# A nanobody against a nuclear transport factor 2 family protein

The target is a nuclear transport factor 2 family protein from a Gemmatimonadota bacterium.

Target sequence: MKRPMDCTEPAAVFRRLYELISGPAEQERDWAAVRDLFDPDALLHSELTLPDGSHQSGTWSVDEFCEAAAEEYRQSGFWEREVACRAECFGDIAQVWSTYESRVGSPASAPAGRGVNAVHLLRREGSWRIVSVIFQLERGTDGIPSAYLPGQGAG

Starting nanobody, numbered sequentially: QVQLVESGGGLVQAGGSLRLSCAASERKFIFLLMGWFRQAPGKEREFVAAINILEGTIDYADSVKGRFTISRDNNKNTISLQMNSLKPEDTAVYYCAASLIDGPVTPAEGYAHWGQGTQVTVSS

Predicted starting complex, target first:
């Protein structure tokens, strides 16, 4: 029914996002290449539970993400990498759970944070495109489950 | 675009108090750092106080500790700075700053978004 190994291509598309956004502050990212990973109507949704128990959330277009990220990355270098991945796909649809780790200022700095991207992709005209990302940063009291950490993935 | 708007500045006698406020124009942005910096004429911009919203921690410059209190309004991208026991050396333009990325709170370079500033003048 499902073929996990067939999901390499859509998983690689999302992993490319981390590569494209990573770099020092003086390096302008290739935002056109970033946009090309996404469907034109894709949305990104961020979700955060604050220490007092309240919630903040926001929904961003791809252009809003690129503009905000460009402003932030010009102030400090930003590096993000995938540390674990789970993917499922069927025909022209895929979902990816990508656990990431970020660093700010220097690639040698201690990790600034870690979180999970819940991603849906579609294949259209031979190309996989990201259609949605829902992401949440890990907080110290709510750790990422071991199933989404290194050493527990698909293997 | 993120727009930060400060308010609450003015002229006050030494020993007096002022409360500054800063609000972001759009709720869709989740800021992880928000804080206050100030700049006196002929001096460099300096850190005053900040909240790391992600971790819920607060830092103050030594020169204001015990006199100034930073607070955040839950459910809003709004911070305030209560300034008590004001001194002539607190005279400056006060700037609100915010970052969508976690990081150290004291360097001004860690903040991509800045307000226009509000003047605080403390007369002797």
């Amino acid at each position: 029914m499902k073929r996990p190994m067939d999901c390499t291509e859509p998983a690689a598309v999302f992993r490319r996002l981390y590569e494209l956004i990573s770099g020092p502050a003086e390096q302008e990212r290739d935002w056109a290449a970033v946009r090309d990973l996404f469907d034109p109507d894709a949305l990104l949704h961020s979700e955060l539970t604050l220490p007092d128990g309240s919630h903040q959330s926001g929904t961003w277009s791809v252009d809003e993400f690129c503009e905000a990220a460009a402003e932030e990355y010009r102030q400090s270098g930003f590096w993000e990498r995938e540390v674990a991945c789970r993917a499922e796909c069927f025909g022209d649809i895929a979902q990816v759970w990508s656990t990431y780790e970020s660093r700010v200022g220097s690639p040698a700095s201690a990790p600034a944070g870690r979180g999970v991207n819940a991603v849906h992709l579609l294949r259209r005209e031979g190309s996989w495109r990201i259609v949605s990302v829902i992401f949440q940063l890990e907080r110290g009291t709510d750790g990422i489950p071991s199933a989404y950490l290194p050493g527990q993935g698909a293997g | 675009q993120v727009q930060l708007v400060e308010s609450g500045g003015g002229l006050v006698q030494a020993g007096g108090s002022l409360r500054l406020s800063c609000a972001a124009s759009e709720r869709k942005f989740i800021f992880l750092l928000m804080g206050w910096f100030r700049q006196a004429p002929g001096k460099e911009r300096e850190f005053v106080a900040a909240i790391n919203i992600l971790e819920g921690t607060i830092d103050y410059a030594d020169s204001v500790k015990g006199r100034f209190t930073i607070s955040r309004d839950n459910n809003k991208n709004t911070i305030s700075l209560q300034m008590n026991s004001l001194k002539p050396e607190d005279t400056a333009v006060y700037y609100c700053a915010a970052s969508l990325i976690d990081g150290p709170v004291t360097p001004a370079e860690g903040y991509a978004h800045w307000g226009q500033g509000t003047q605080v003048t403390v007369s002797s």

All structures and binding effects here are inferred by computation, not measured.

## CDR3 and CDR1

Binder D102 only grazes target V104 and A112. What does D102N do to affinity?

Prediction: It raises it, and the mutation is kept. N102 hydrogen-bonds to the backbone of target A112, while binder K28 and I101 lose some contacts. Unlike aspartate, asparagine has a side chain that donates hydrogen bonds, which may explain the gain.

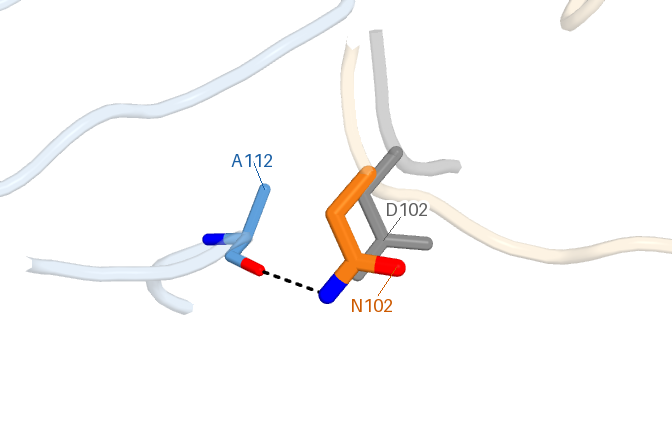
D102N beside target A112, with the old side chain gray, the new one orange and the target blue. Here and below, any dashes link polar atoms that lie close in one sampled model; only those that persist from model to model count as bonds in the text.

Binder G110 brushes target S76, and binder Y111 brushes target Q75. In which direction does G110L+Y111E push binding?

Prediction: Downward from the best design so far. L110 makes little contact. E111 hydrogen-bonds to target S76 and G77 but sits close to target E72, which loses its bond to binder S99. Repulsion between the glutamates is plausible, though neither mutation is tested alone.

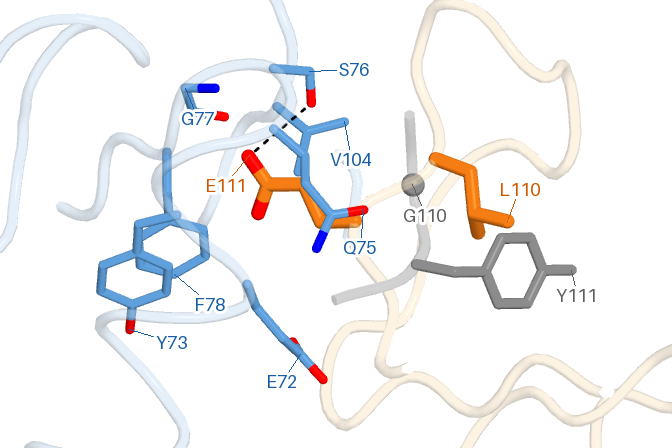
G110L+Y111E near target E72, Q75, S76 and G77, with the old binder laid onto the new pose.

Binder F29 lightly touches target W60 and A68, and binder G110 skims target S76. Would F29L+G110Q count as affinity-maturing?

Prediction: No, affinity stays about flat, and the mutant is set aside. L29 rests against target W60, while Q110 scarcely reaches target V104. Losses elsewhere, including the bond from binder R72 to target Q56, may offset the new packing.

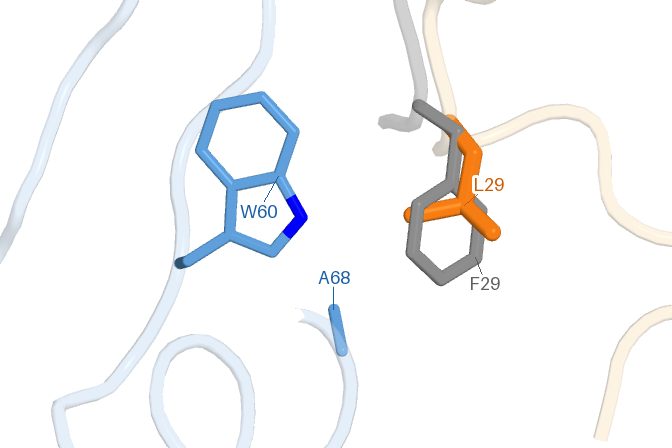
F29L beside target W60 and A68.

Binder F29 skims target W60 and A68, while binder I101 lies against target F78 and V104. Does F29Y+I101L leave binding unchanged?

Prediction: No, binding goes up, and both mutations carry forward. Y29 settles against target W60, and L101 adds target E72 and Y73 to the isoleucine's contacts. Leucine branches farther from the backbone and may fit this partly aromatic patch better, but either mutation could be responsible.

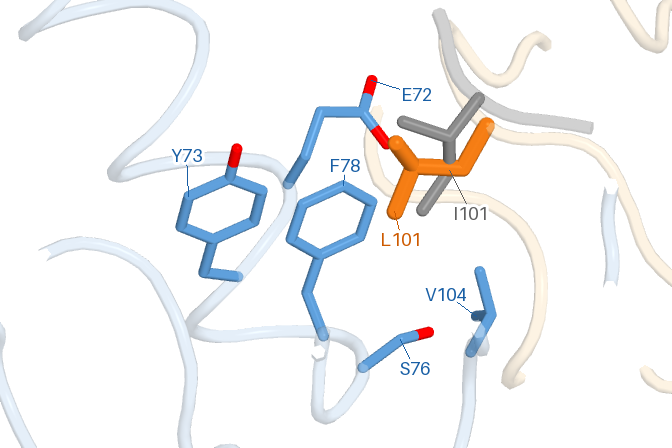
I101L among target E72, Y73, F78 and V104.

Binder K28 forms a salt bridge with target E64, and binder L32 leans on target L137. Is K28L+L32F affinity-enhancing, affinity-reducing or neutral?

Prediction: Affinity-reducing. F32 still meets target L137, but L28 finds no lasting partner. The lost charge pair is the likelier cause, although this mutant does not isolate it.

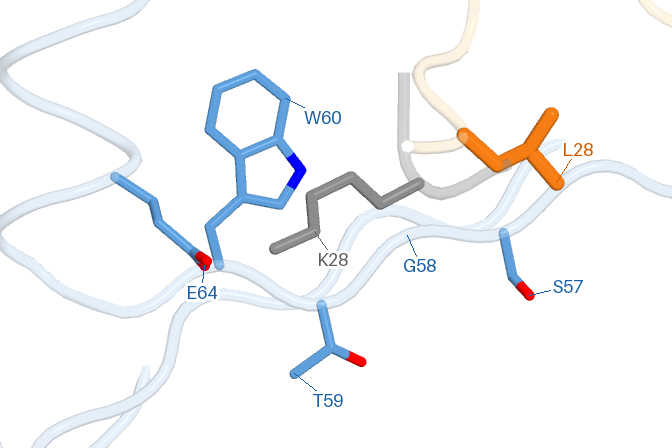
K28L near target T59, W60 and E64.

## Around target W60 and E72

Binder L100 holds target E72 through packing and a backbone hydrogen bond. What does L100M do to affinity?

Prediction: It raises it, making this the best design so far. M100 keeps both contacts and also reaches target W60, while binder Y29 gains target A68. The longer, flexible methionine probably helps by spanning the gap to the tryptophan ring.

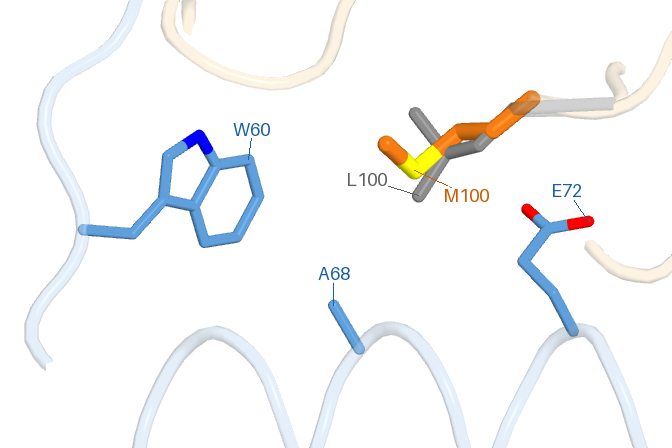
L100M with target W60, A68 and E72.

Binder S99 now has only slight contact with target E72. Which way does S99Y push binding?

Prediction: Steeply downward. Y99 gains no grip on E72, the binder shifts, and its K28 and Y29 come off target W60. There seems to be too little room for a ring here.

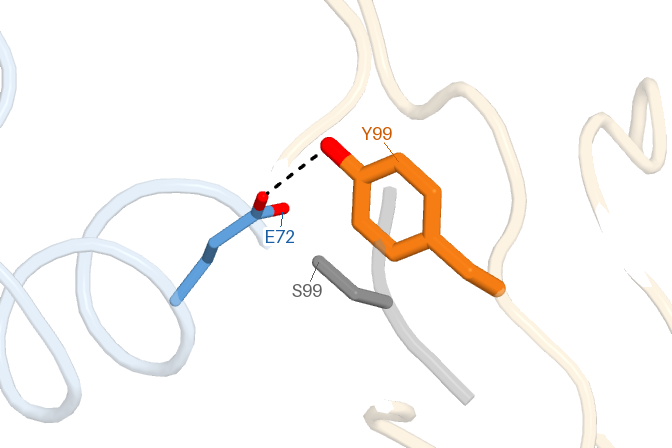
S99Y beside target E72.

Binder Y29 rests on target W60 and A68. Would Y29D mature affinity?

Prediction: No, it erodes it. D29 hardly reaches W60, and binder M100 loses that tryptophan too. A short, charged side chain is probably poor cover for this nonpolar surface.

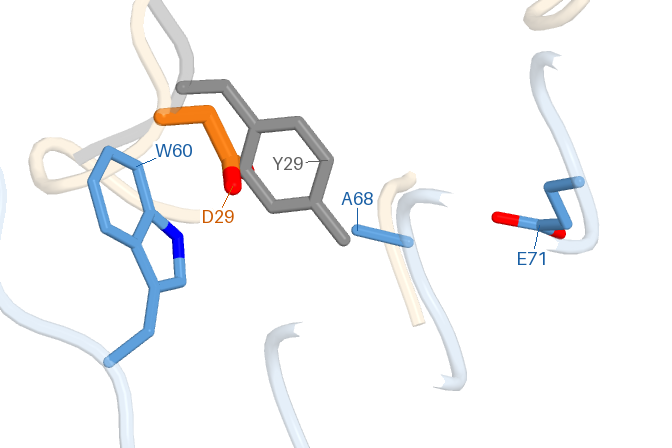
Y29D near target W60, A68 and E71.

With binder Y29 on target W60 and A68, and binder L32 on target L137, does Y29R+L32F leave binding unchanged?

Prediction: Yes, roughly, and the pair is not adopted. R29 preserves the packing and adds a salt bridge to target E71, and F32 adds target L48, but binder I30 and N102 lose contacts. Arginine's long hydrocarbon stem may stand in for the ring, with gains and losses balancing.

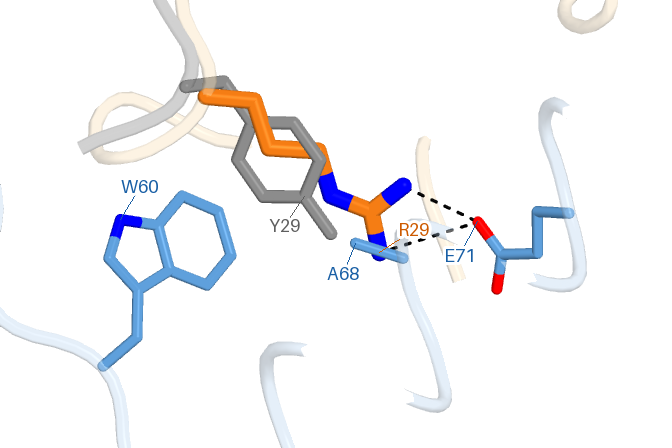
Y29R with target W60, A68 and E71.

Binder S99 just brushes target E72. How should S99A be classified: enhancing, reducing or neutral?

Prediction: About neutral, so serine stays. A99 makes the same faint contact, suggesting that the serine hydroxyl contributes little in this design.

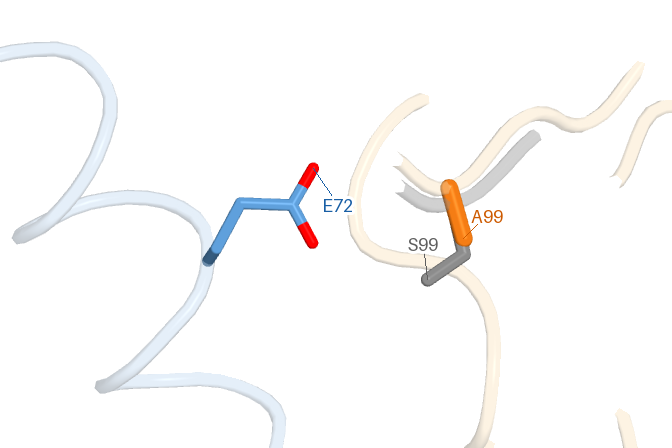
S99A beside target E72.

## The nonpolar contacts of CDR3 and CDR2

Binder L101 nestles among target E72, Y73, F78 and V104. What does L101F do to affinity?

Prediction: It reduces it. F101 retains those neighbors and adds target S76, so the contacts do not explain the drop. The larger, rigid ring may fit less comfortably.

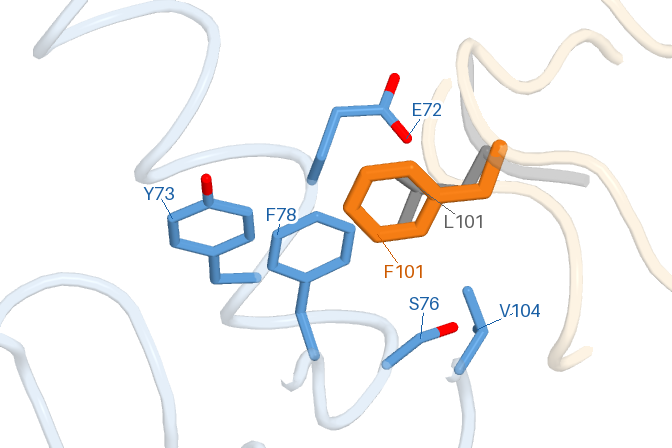
L101F among target E72, Y73, S76, F78 and V104.

Binder L54 sits against target L48 and L137. In which direction does L54Q move binding?

Prediction: It stays about where it is, and leucine is retained. Q54 keeps target L137, while binder I53 takes over the contact with target L48, perhaps compensating.

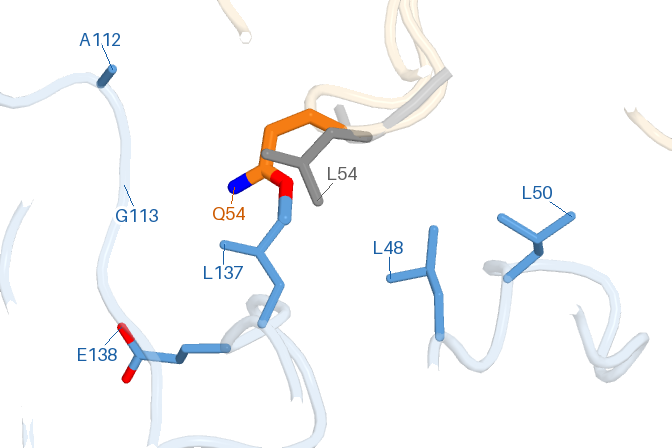
L54Q near target L48, L50 and L137.

Binder M100 touches target W60 and bonds through its backbone to target E72, while binder P104 has no stable target contact. Is M100P+P104D an affinity-maturing change?

Prediction: No, it erodes affinity severely. P100 still touches E72 but loses both the bond and W60, and D104 finds no partner. Proline lacks the backbone hydrogen needed to donate that bond, a likely cause, though replacing P104 could also unsettle the loop.

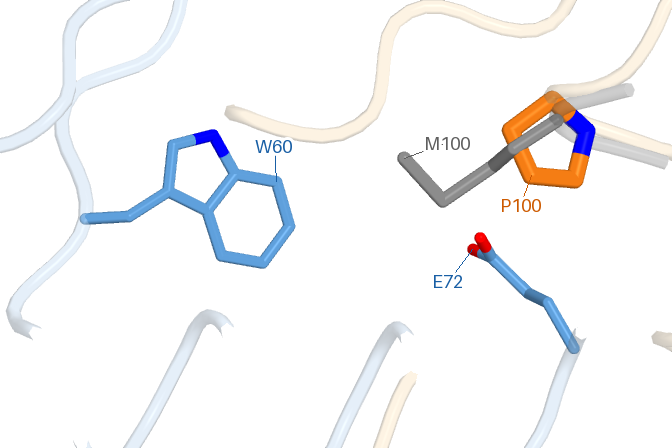
M100P beside target W60 and E72.

Binder L101 contacts target E72, Y73, F78 and V104, and binder A112 lies against target E72 and Q75. Does L101V+A112H leave binding as it is?

Prediction: No, binding falls sharply. The shorter V101 loses target Y73. H112 hydrogen-bonds to target E72 and S76, yet binder M100 comes off target W60. Valine may underfill its site, histidine may crowd the loop, or both.

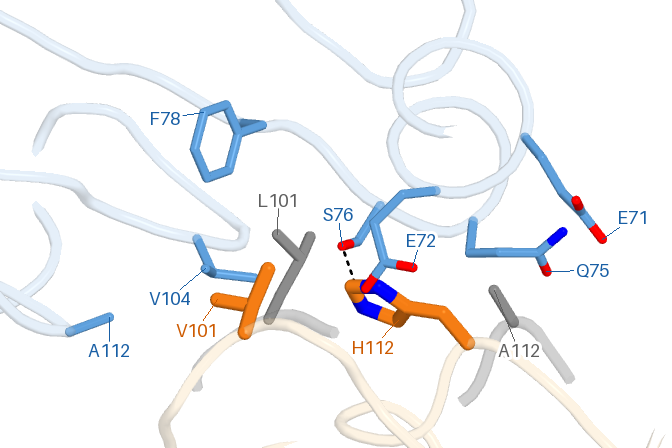
L101V+A112H among target E72, Q75, S76, F78 and V104.

## Across the binding loops

Binder I53 leans on target L50, and binder S99 grazes target E72. Is I53V+S99T enhancing, reducing or neutral?

Prediction: Affinity-enhancing, and both mutations are kept. V53 only skims target L50 and P51, while T99 hydrogen-bonds to target E72. Threonine's branch may steady the hydroxyl without tyrosine's bulk, but the two mutations' shares cannot be separated.

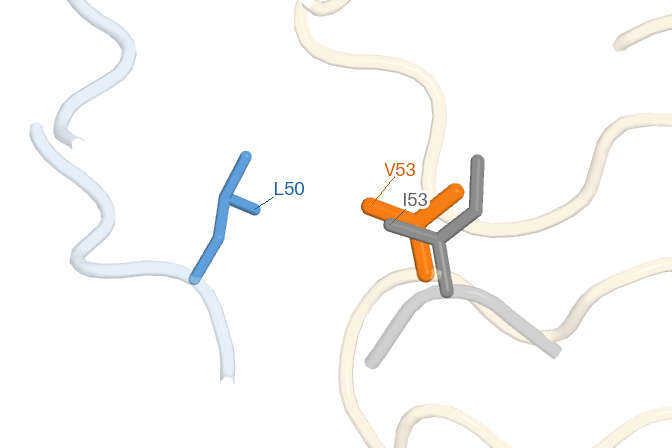
I53V beside target L50.

Binder Y29 covers target W60 and A68, and its backbone now hydrogen-bonds to target Q56. What does Y29P do to affinity?

Prediction: It reduces it greatly. P29 keeps W60 but loses A68 and the bond to Q56. Proline's compact ring and constrained backbone probably cost both packing and hydrogen bonding.

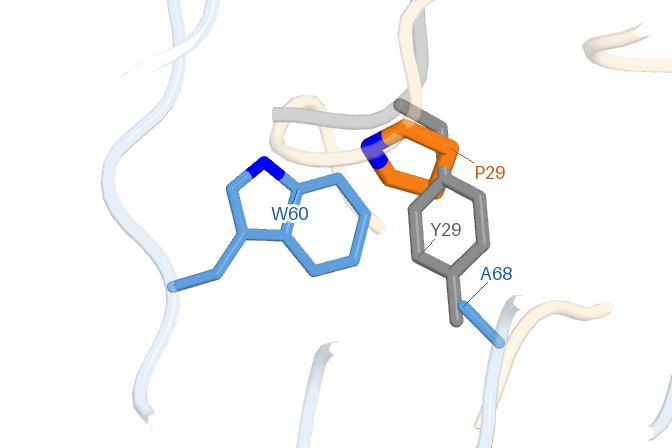
Y29P beside target W60 and A68.

Binder E109 makes glancing contact with target Q75 and S76. Which way does E109D push binding?

Prediction: Essentially nowhere, and glutamate stays. The backbone of D109 bonds to target Q75, and binder N74 bonds to target D52, but these additions bring no clear computed benefit.

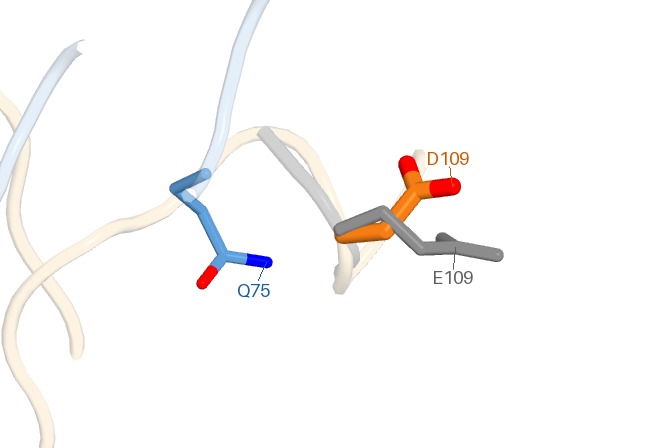
E109D beside target Q75.

## The whole interface

The best design overall is F29Y+I53V+S99T+L100M+I101L+D102N, predicted to bind far better than the starting nanobody, with a confidently modelled interface.

Final sequence: QVQLVESGGGLVQAGGSLRLSCAASERKYIFLLMGWFRQAPGKEREFVAAINVLEGTIDYADSVKGRFTISRDNNKNTISLQMNSLKPEDTAVYYCAATMLNGPVTPAEGYAHWGQGTQVTVSS

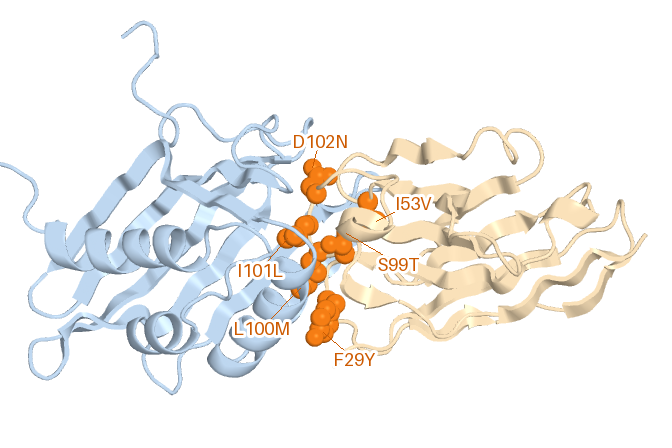
The final complex, with the target pale blue, the binder pale orange and the mutated side chains as orange spheres.

In CDR3, the predictions favor a small residue at 99, such as threonine bonding to target E72, and methionine at 100, reaching target W60 while its backbone holds E72. They favor leucine at 101 against target F78 and V104, and asparagine at 102 bonding to the backbone of target A112. Binder A112 and H113 also contact target E72.

In CDR1, they favor lysine at 28 opposite target E64 and a large side chain at 29, such as tyrosine, over target W60 and A68. Binder I30, L32 and L54 supply nonpolar packing around target L48 and L137, while the binder's framework residues R72, K76 and N77 hydrogen-bond to target H55 or Q56.

The predictions argue against aromatic rings at binder positions 99 and 101, and against aspartate or proline at 29. Less certainly, since the evidence comes from double mutants, they disfavor proline at 100, an acid at 111, losing the charge at 28, and valine at 101 combined with histidine at 112.